Editing a nanobody against a PqqD family protein

The target is a PqqD family protein from Actinomycetota.

Target sequence: MSEREGPGPEPGLNTRVKRLAGIAWRIVDEEAVLVNVKQDEVIHLDPVGSFIWSKMDGQAPMQEIADAVVEEFEVDLETALEDALVFARRLLEQGAAEVVELE

Starting nanobody, numbered sequentially along the chain: QVQLVESGGGLVQAGGSLRLSCAASGSKKPLYGMGWYRQAPGKQRELVAAIRSVDIINYADSVKGRFTLSRDNAKNTVYLQMNSLKPEDTAVYYCNVRGRSSYWGQGTQVTVSS

Predicted starting complex, target first:
């Protein structure tokens, strides 16, 4: 039985994402600013994106981060899950974060 | 609980502009998604523009490039800048907040004449 090559790192509910060390960042008025020095890019995050970003420490799966979003914001779980995964994919594509494999 | 106050509607000639505002109050938690829907007589209510977390903004195809949605989080207020208005944009525009429940404003009339 041949192994099938997967597409790229598409984040799912069990995916763990870690902020890359090369990204300088600061939160001002609950909105984060990320600086990718290698690509000379600045990324601005709204309060929800900043909250999710702050939780991306390589330990919590995306499901847990979405649960935390529901606890903090006026939103339903289905929406929080969808948006957290979209956000994670954007950060991966922008080179601001990476997927972490357990063990 | 969440109360929405819409403003900025009115009568305008084709090619003109209007800016709608919707201020939300009464939520215990920070609001997540806000947006605008519209309903013309005899038609179903349709999405115009909505903003969700992480700057996910969805526009109806018919308004892309002409309407701009923005949000002031400190004021819990969303704005719809409507440029290059057409008679087919005539409708009642409703503010919407999506939380654990959907909350709707009373609507503001936008009328675009030739």
């Amino acid at each position: 039985m041949s192994e099938r090559e997967g597409p790229g790192p598409e984040p799912g509910l069990n995916t763990r994402v870690k902020r890359l060390a090369g990204i300088a960042w600061r939160i001002v008025d609950e909105e984060a600013v990320l600086v990718n020095v290698k690509q000379d890019e600045v990324i601005h995050l709204d309060p929800v994106g900043s909250f999710i970003w702050s939780k991306m420490d390589g330990q919590a799966p995306m499901q847990e981060i979405a649960d935390a979003v529901v606890e903090e914001f006026e939103v339903d779980l289905e929406t929080a899950l969808e948006d957290a995964l979209v956000f994670a994919r954007r950060l991966l594509e922008q080179g601001a974060a990476e997927v972490v494999e357990l063990e | 609980q969440v109360q929405l106050v819409e403003s900025g509607g009115g009568l305008v000639q084709a090619g003109g502009s209007l800016r709608l505002s919707c201020a939300a109050s009464g939520s215990k938690k920070p609001l997540y998604g806000m947006g605008w829907y519209r309903q013309a007589p005899g038609k179903q209510r349709e999405l115009v523009a909505a903003i969700r977390s992480v700057d996910i903004i969805n526009y109806a195809d018919s308004v892309k490039g002409r309407f701009t949605l923005s949000r002031d989080n400190a004021k819990n207020t969303v704005y719809l800048q409507m440029n290059s208005l057409k008679p087919e944009d005539t409708a009642v525009y409703y503010c919407n907040v999506r939380g654990r429940s959907s909350y709707w404003g009373q609507g503001t009339q936008v009328t675009v004449s030739s």

All structures and binding effects described here are predicted by computer, and none has been measured in a laboratory.

The first mutant combines L31F in CDR1 with R100F in CDR3. L31 rests on target E74, while R100 forms a salt bridge with E74 and hydrogen bonds involving the backbone at target V70 and E74. The modelled interaction gets weaker, with no reliable pose, so the starting design remains the baseline. Phenylalanine cannot replace the salt bridge, which may matter in this setting.

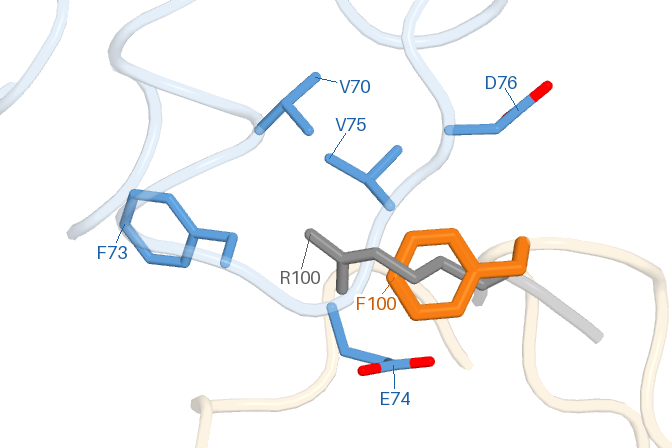
R100F beside target V70, E74 and V75, with the old side chain gray, the new one orange and target residues blue. Here and below, any dashes link polar atoms that lie close in one sampled model; the description keeps to bonds found in a majority of the models.

G33E and G99N replace two glycines. G33 in CDR1 has no lasting target contact, and G99 in CDR3 only grazes target E74, V75 and D76. The pair is predicted to be helpful and becomes the baseline. N99 now lies against E74, and binder R52 against target D83, although several CDR1 contacts disappear. E33 stays clear of the target, so the contacts explain little of the gain.

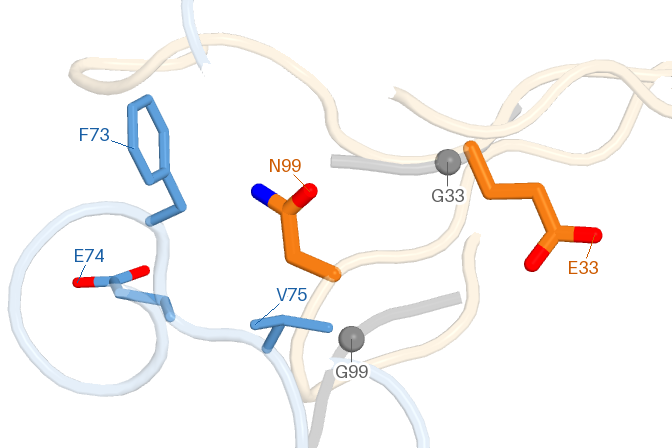
G99N and G33E with target F73, E74 and V75.

Next come Y32M and N99Y. Y32 in CDR1 sits against target V48, V75, T79 and D83 and hydrogen-bonds to D83, while N99 touches E74. The modelled interaction gets much weaker, and no dependable pose emerges. Methionine is hydrophobic but lacks tyrosine's ring and hydroxyl, and the bulk added at 99 could also contribute.

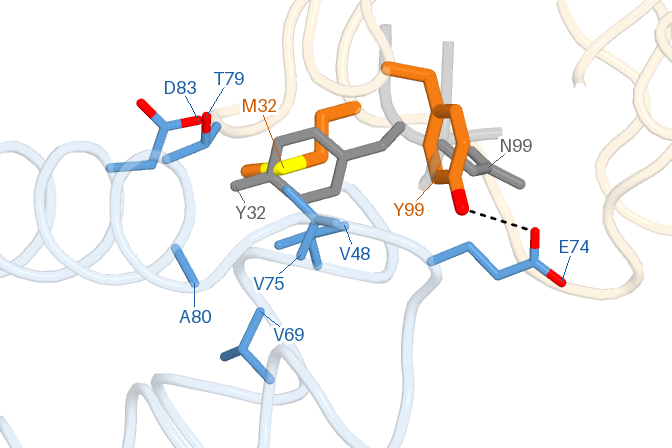
Y32M and N99Y with target V48, E74, V75 and D83.

Y32N alters the same tyrosine, this time alongside I56Y in CDR2, where isoleucine contacts target D83 and V86. These edits are predicted to be very harmful, leaving the pose uncertain. Asparagine can hydrogen-bond, but it is probably too short and polar to fill the space between the target's valines. The role of Y56 cannot be separated out.

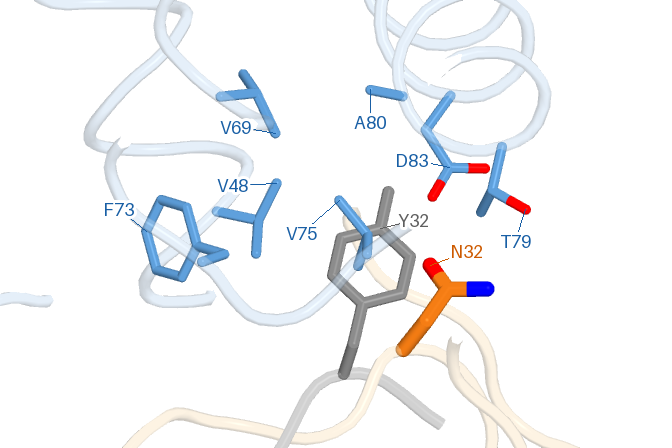
Y32N with target V48, V75, T79 and D83.

P30I and S53G edit CDR1 and CDR2, where P30 leans on target F73 and S53 on target V48. The modelled interaction gets much stronger, and this mutant becomes the baseline. I30 reaches target P47 as well as F73, while G53 just brushes D46, V48 and D83. Binder Y32 gains contact with F73, and binder D55 with D46. A longer hydrophobic side chain at 30 and less bulk at 53 may together let the loops settle closer.

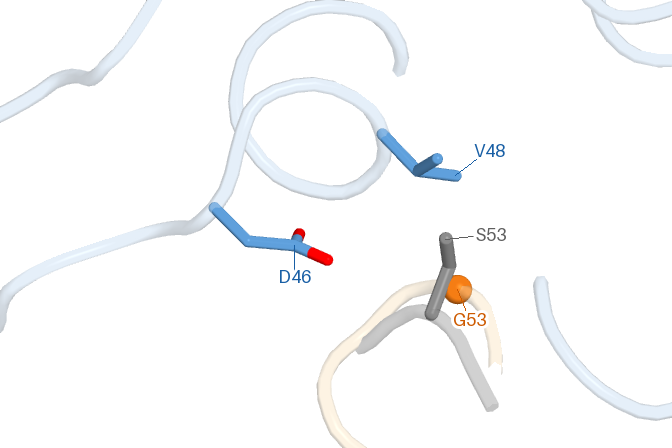
S53G with target D46 and V48.

The following mutant restores three original residues through I30P, G53S and N99G. It replaces the isoleucine on target P47 and F73, the glycine near V48 and the asparagine on E74. The predicted interaction is essentially unchanged, and the baseline is kept. P30 regains a backbone hydrogen bond with E74, and binder K29 picks up target V70, E72 and F73, perhaps offsetting the CDR2 contacts lost at D46 and D83. Only G33E separates this mutant from the start, which suggests that E33 helps indirectly and that N99 is not essential.

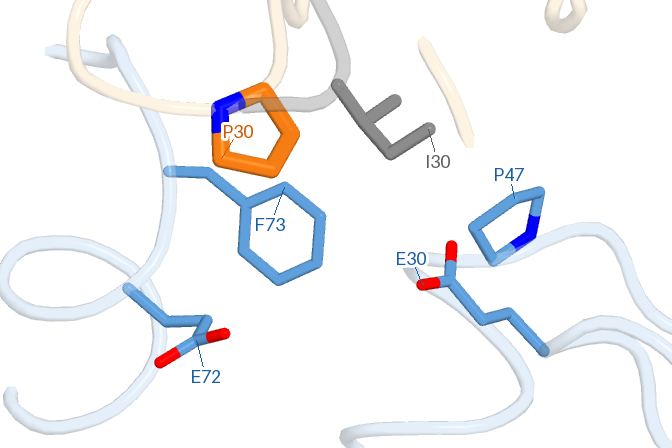
I30P with target P47, E72 and F73.

L31F and R100F return, joined by I57T in CDR2. In the present baseline neither L31 nor I57 holds a target contact, and R100 keeps only a backbone hydrogen bond with target E74. The modelled interaction gets stronger, and all three edits enter the baseline. F100 preserves that bond and lays its ring against E74 and V75, while F31 and T57 stay off the target. Unlike in the first mutant, the arginine has no salt bridge to lose, which may explain the different outcome, though I57T could also play a part.

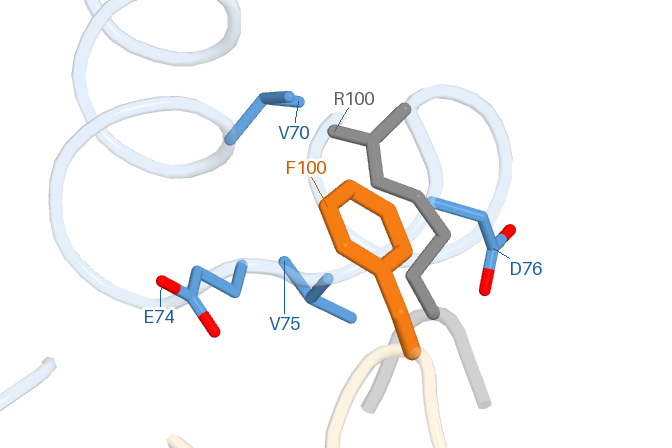
R100F with target V70, E74, V75 and D76.

K29R and N99Y both change residues that touch target E74, with K29 in CDR1 also forming a salt bridge to it. The combination is predicted to be very harmful and yields no trustworthy pose. Arginine keeps the positive charge, so its different shape or crowding by Y99 is a likelier cause.

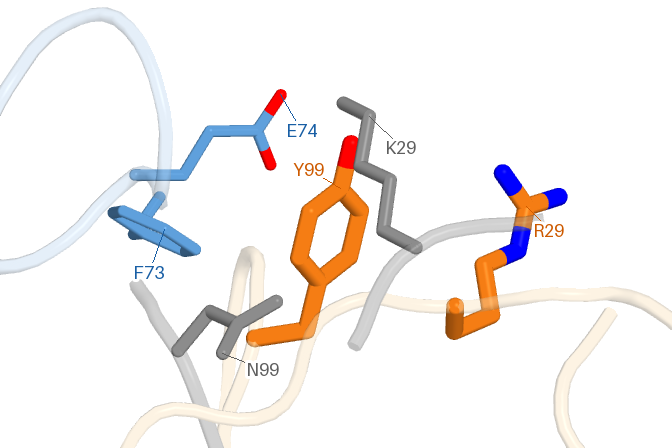
N99Y and K29R with target F73 and E74.

Y32F, R52G and D55S are tested together. Y32 hydrogen-bonds to target D83 amid V48, F73, V75 and T79. In CDR2, R52 forms salt bridges with target E82 and D83, and D55 lies against the similarly charged D46. A much weaker modelled interaction results, without a settled pose. Losing both the hydroxyl and the arginine strips D83 of polar partners, which probably outweighs any relief of repulsion at D46.

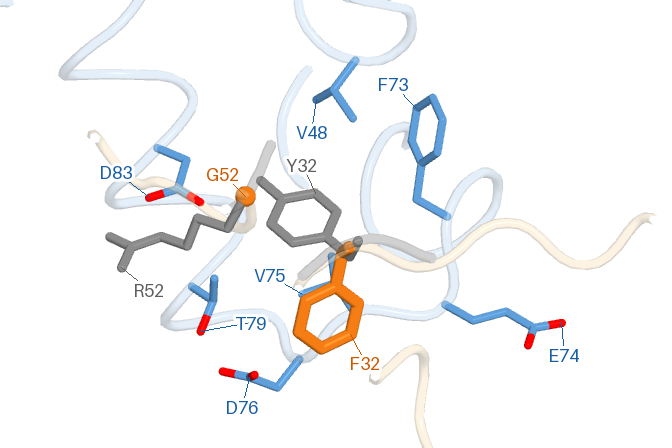
Y32F and R52G with target V48, F73, T79 and D83.

V54T accompanies N99D. V54 in CDR2 nestles against target V48, D83 and F87, and its backbone hydrogen-bonds to D46 and R90, while N99 touches E74. The prediction is one of severe harm, with no clear pose. Both edits roughly preserve shape, so chemistry is the likely cause: threonine brings a hydroxyl into a largely hydrophobic spot, and aspartate puts negative charge beside E74.

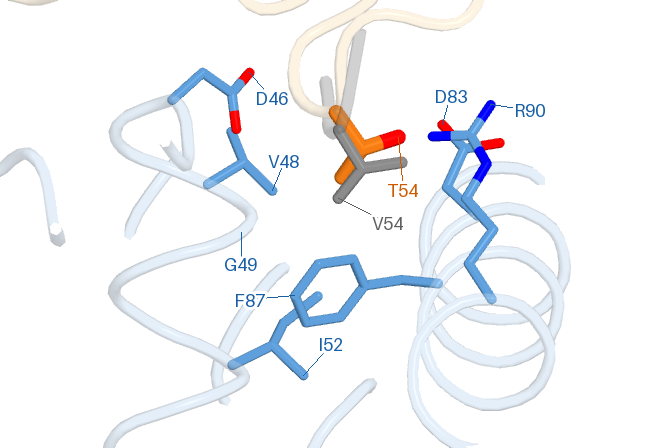
V54T with target D46, V48, F87 and R90.

I56P and N99P put prolines in place of the residues touching target D83 and V86, and target E74, respectively. The modelled interaction gets far weaker. The nanobody shifts, with P56 off the target and P99 on V75 and D76. Binder K29 gains target F73 but loses its salt bridge to E74, binder R52 loses its bridge to E82, and I30 leaves P47. Proline's restricted backbone may reshape the loops, spreading the damage beyond the edited sites.

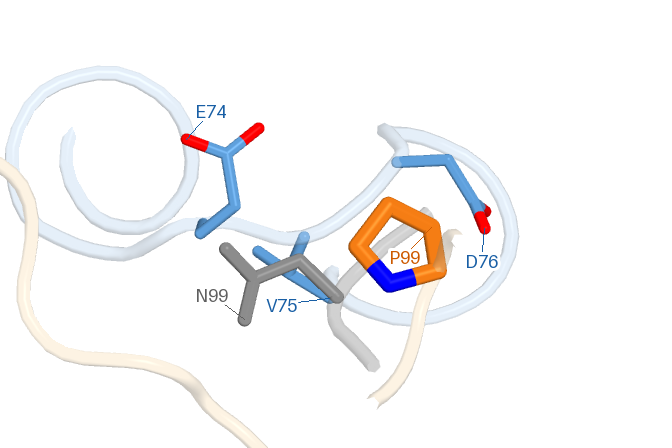
N99P with target E74, V75 and D76.

Y32R and N99D introduce charges in place of the tyrosine bonded to target D83 and the asparagine on E74. They are predicted to be very harmful, and the pose is undetermined. Arginine could in principle pair with D83, but its charge probably suits the surrounding V48, F73 and V75 poorly. D99 may again repel E74.

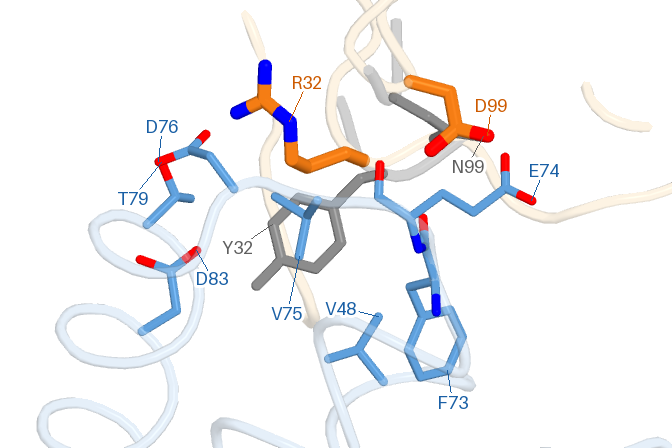
Y32R and N99D with target V48, F73, E74 and D83.

I30V shortens the side chain on target P47, while Y32N removes the ring from among V48, F73 and V75. Again the modelled interaction weakens greatly, and no convincing pose is found. The valine edit is modest, so the tyrosine's loss is the stronger suspect, although neither is tested alone.

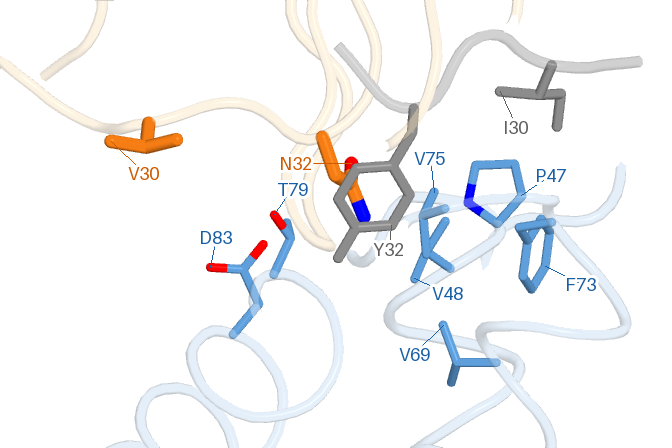
Y32N and I30V with target P47, V48, F73 and D83.

I30T and N99G shrink the residues resting on target P47 and E74. For this pair, the modelled interaction gets much weaker. T30 and G99 barely reach those partners, and binder F100 loses target V75. G99 was tolerated earlier alongside P30 and S53, so the cost may come from the smaller, more polar T30, or from F100 needing support from its neighbor.

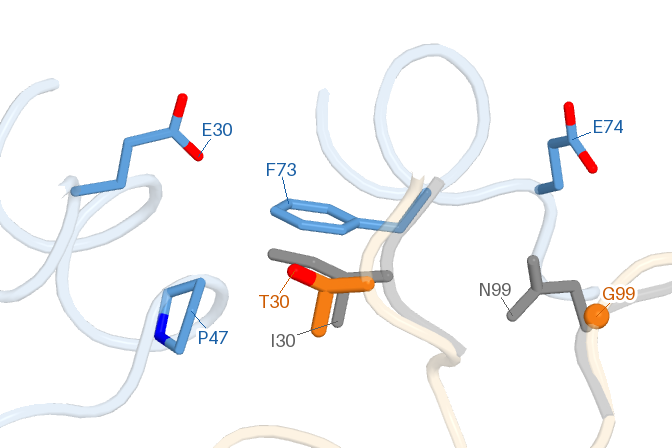
I30T and N99G with target P47, F73 and E74.

With I56W and N99H, aromatic rings replace the isoleucine on target D83 and V86 and the asparagine on E74. The edits are predicted to be highly harmful, and no credible pose remains. As with I56Y, a large ring may fit poorly against the target helix, but H99 could share the blame.

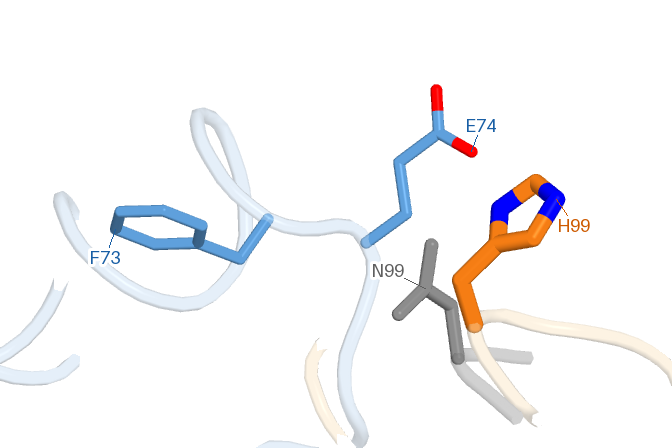
N99H with target F73 and E74.

Another mutant carries R52K, V54R and N99S. R52 pairs with target E82 and D83, V54 sits against V48 and F87, and N99 touches E74. The modelled interaction gets far weaker, with the pose unresolved. A long, charged side chain at 54 seems ill suited to a hydrophobic site next to target R90, and the other edits may add to the loss.

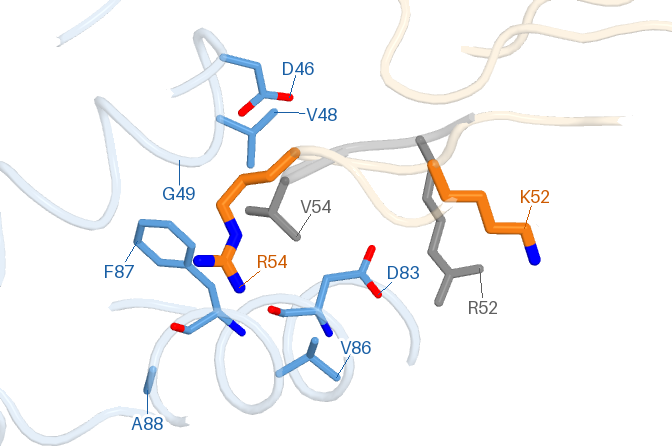
V54R and R52K with target D46, V48, D83 and F87.

R52K is then paired with G53Y, changing the arginine that bridges target E82 and D83 and the glycine that skims D46, V48 and D83. This is predicted to be very harmful, and the nanobody cannot be placed reliably. Lysine may span the two carboxylates less well than arginine, and tyrosine may not fit where only glycine and serine have been tolerated.

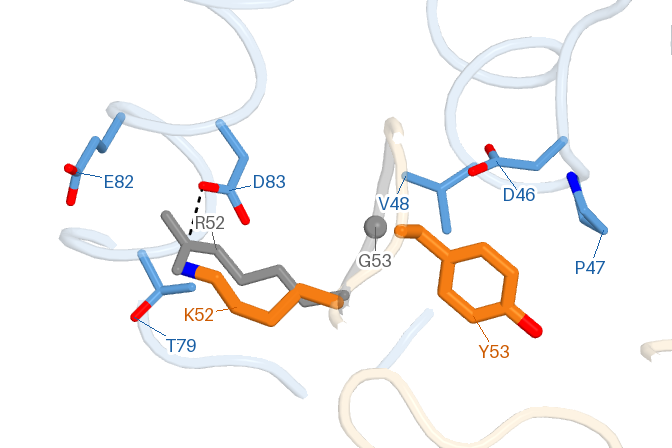
R52K and G53Y with target D46, V48, E82 and D83.

G53K, I56D and N99H replace the glycine near target V48, the isoleucine on D83 and V86, and the asparagine on E74. A much weaker interaction is modelled, with no firm pose. Lysine probably crowds position 53, while aspartate trades hydrophobic contact for a negative charge beside D83.

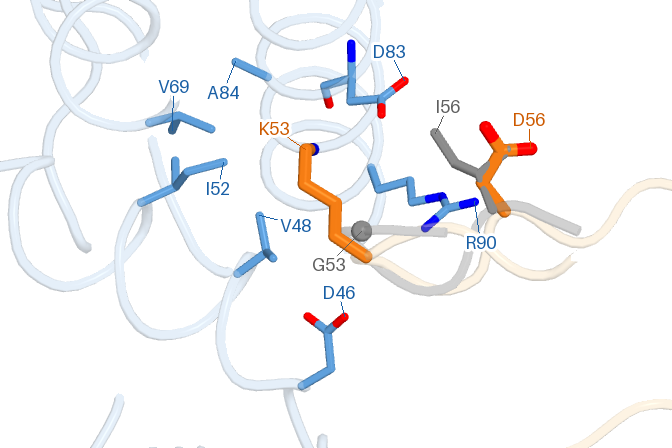
G53K and I56D with target D46, V48 and D83.

The best design is therefore the baseline carrying P30I, L31F, G33E, S53G, I57T, G99N and R100F. Its modelled interaction is much stronger than that of the start, and its interface is predicted with confidence.

Final sequence: QVQLVESGGGLVQAGGSLRLSCAASGSKKIFYEMGWYRQAPGKQRELVAAIRGVDITNYADSVKGRFTLSRDNAKNTVYLQMNSLKPEDTAVYYCNVRNFSSYWGQGTQVTVSS

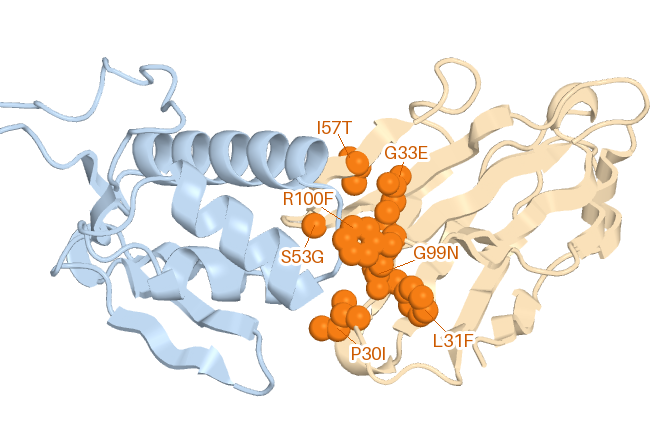
The final complex, with the target pale blue, the binder pale orange and side chains that differ from the start as orange spheres.

The predictions favor a binder that covers this target's hydrophobic patches while pairing with the acidic residues around them. Tyrosine at 32 fills the site formed by target V48, F73, V75 and T79 and hydrogen-bonds to D83. Compact hydrophobic residues suit positions 30, 54 and 56, against target P47, F87 and V86 respectively. Positive charge is favored at K29 for target E74 and at R52 for E82 and D83, and framework R71 pairs with target D46. Position 53 favors a very small residue. Asparagine at 99 and phenylalanine at 100 suit the target's E74 and V75 loop once the other loops are adjusted, and E33 appears to help without touching the target.

The predictions disfavor replacing Y32 or R52, adding polarity at 54, placing large side chains at 53, 56 or 99, and putting proline or negative charge at 56 or 99. Because these edits were always made in combination, each individual preference remains an inference.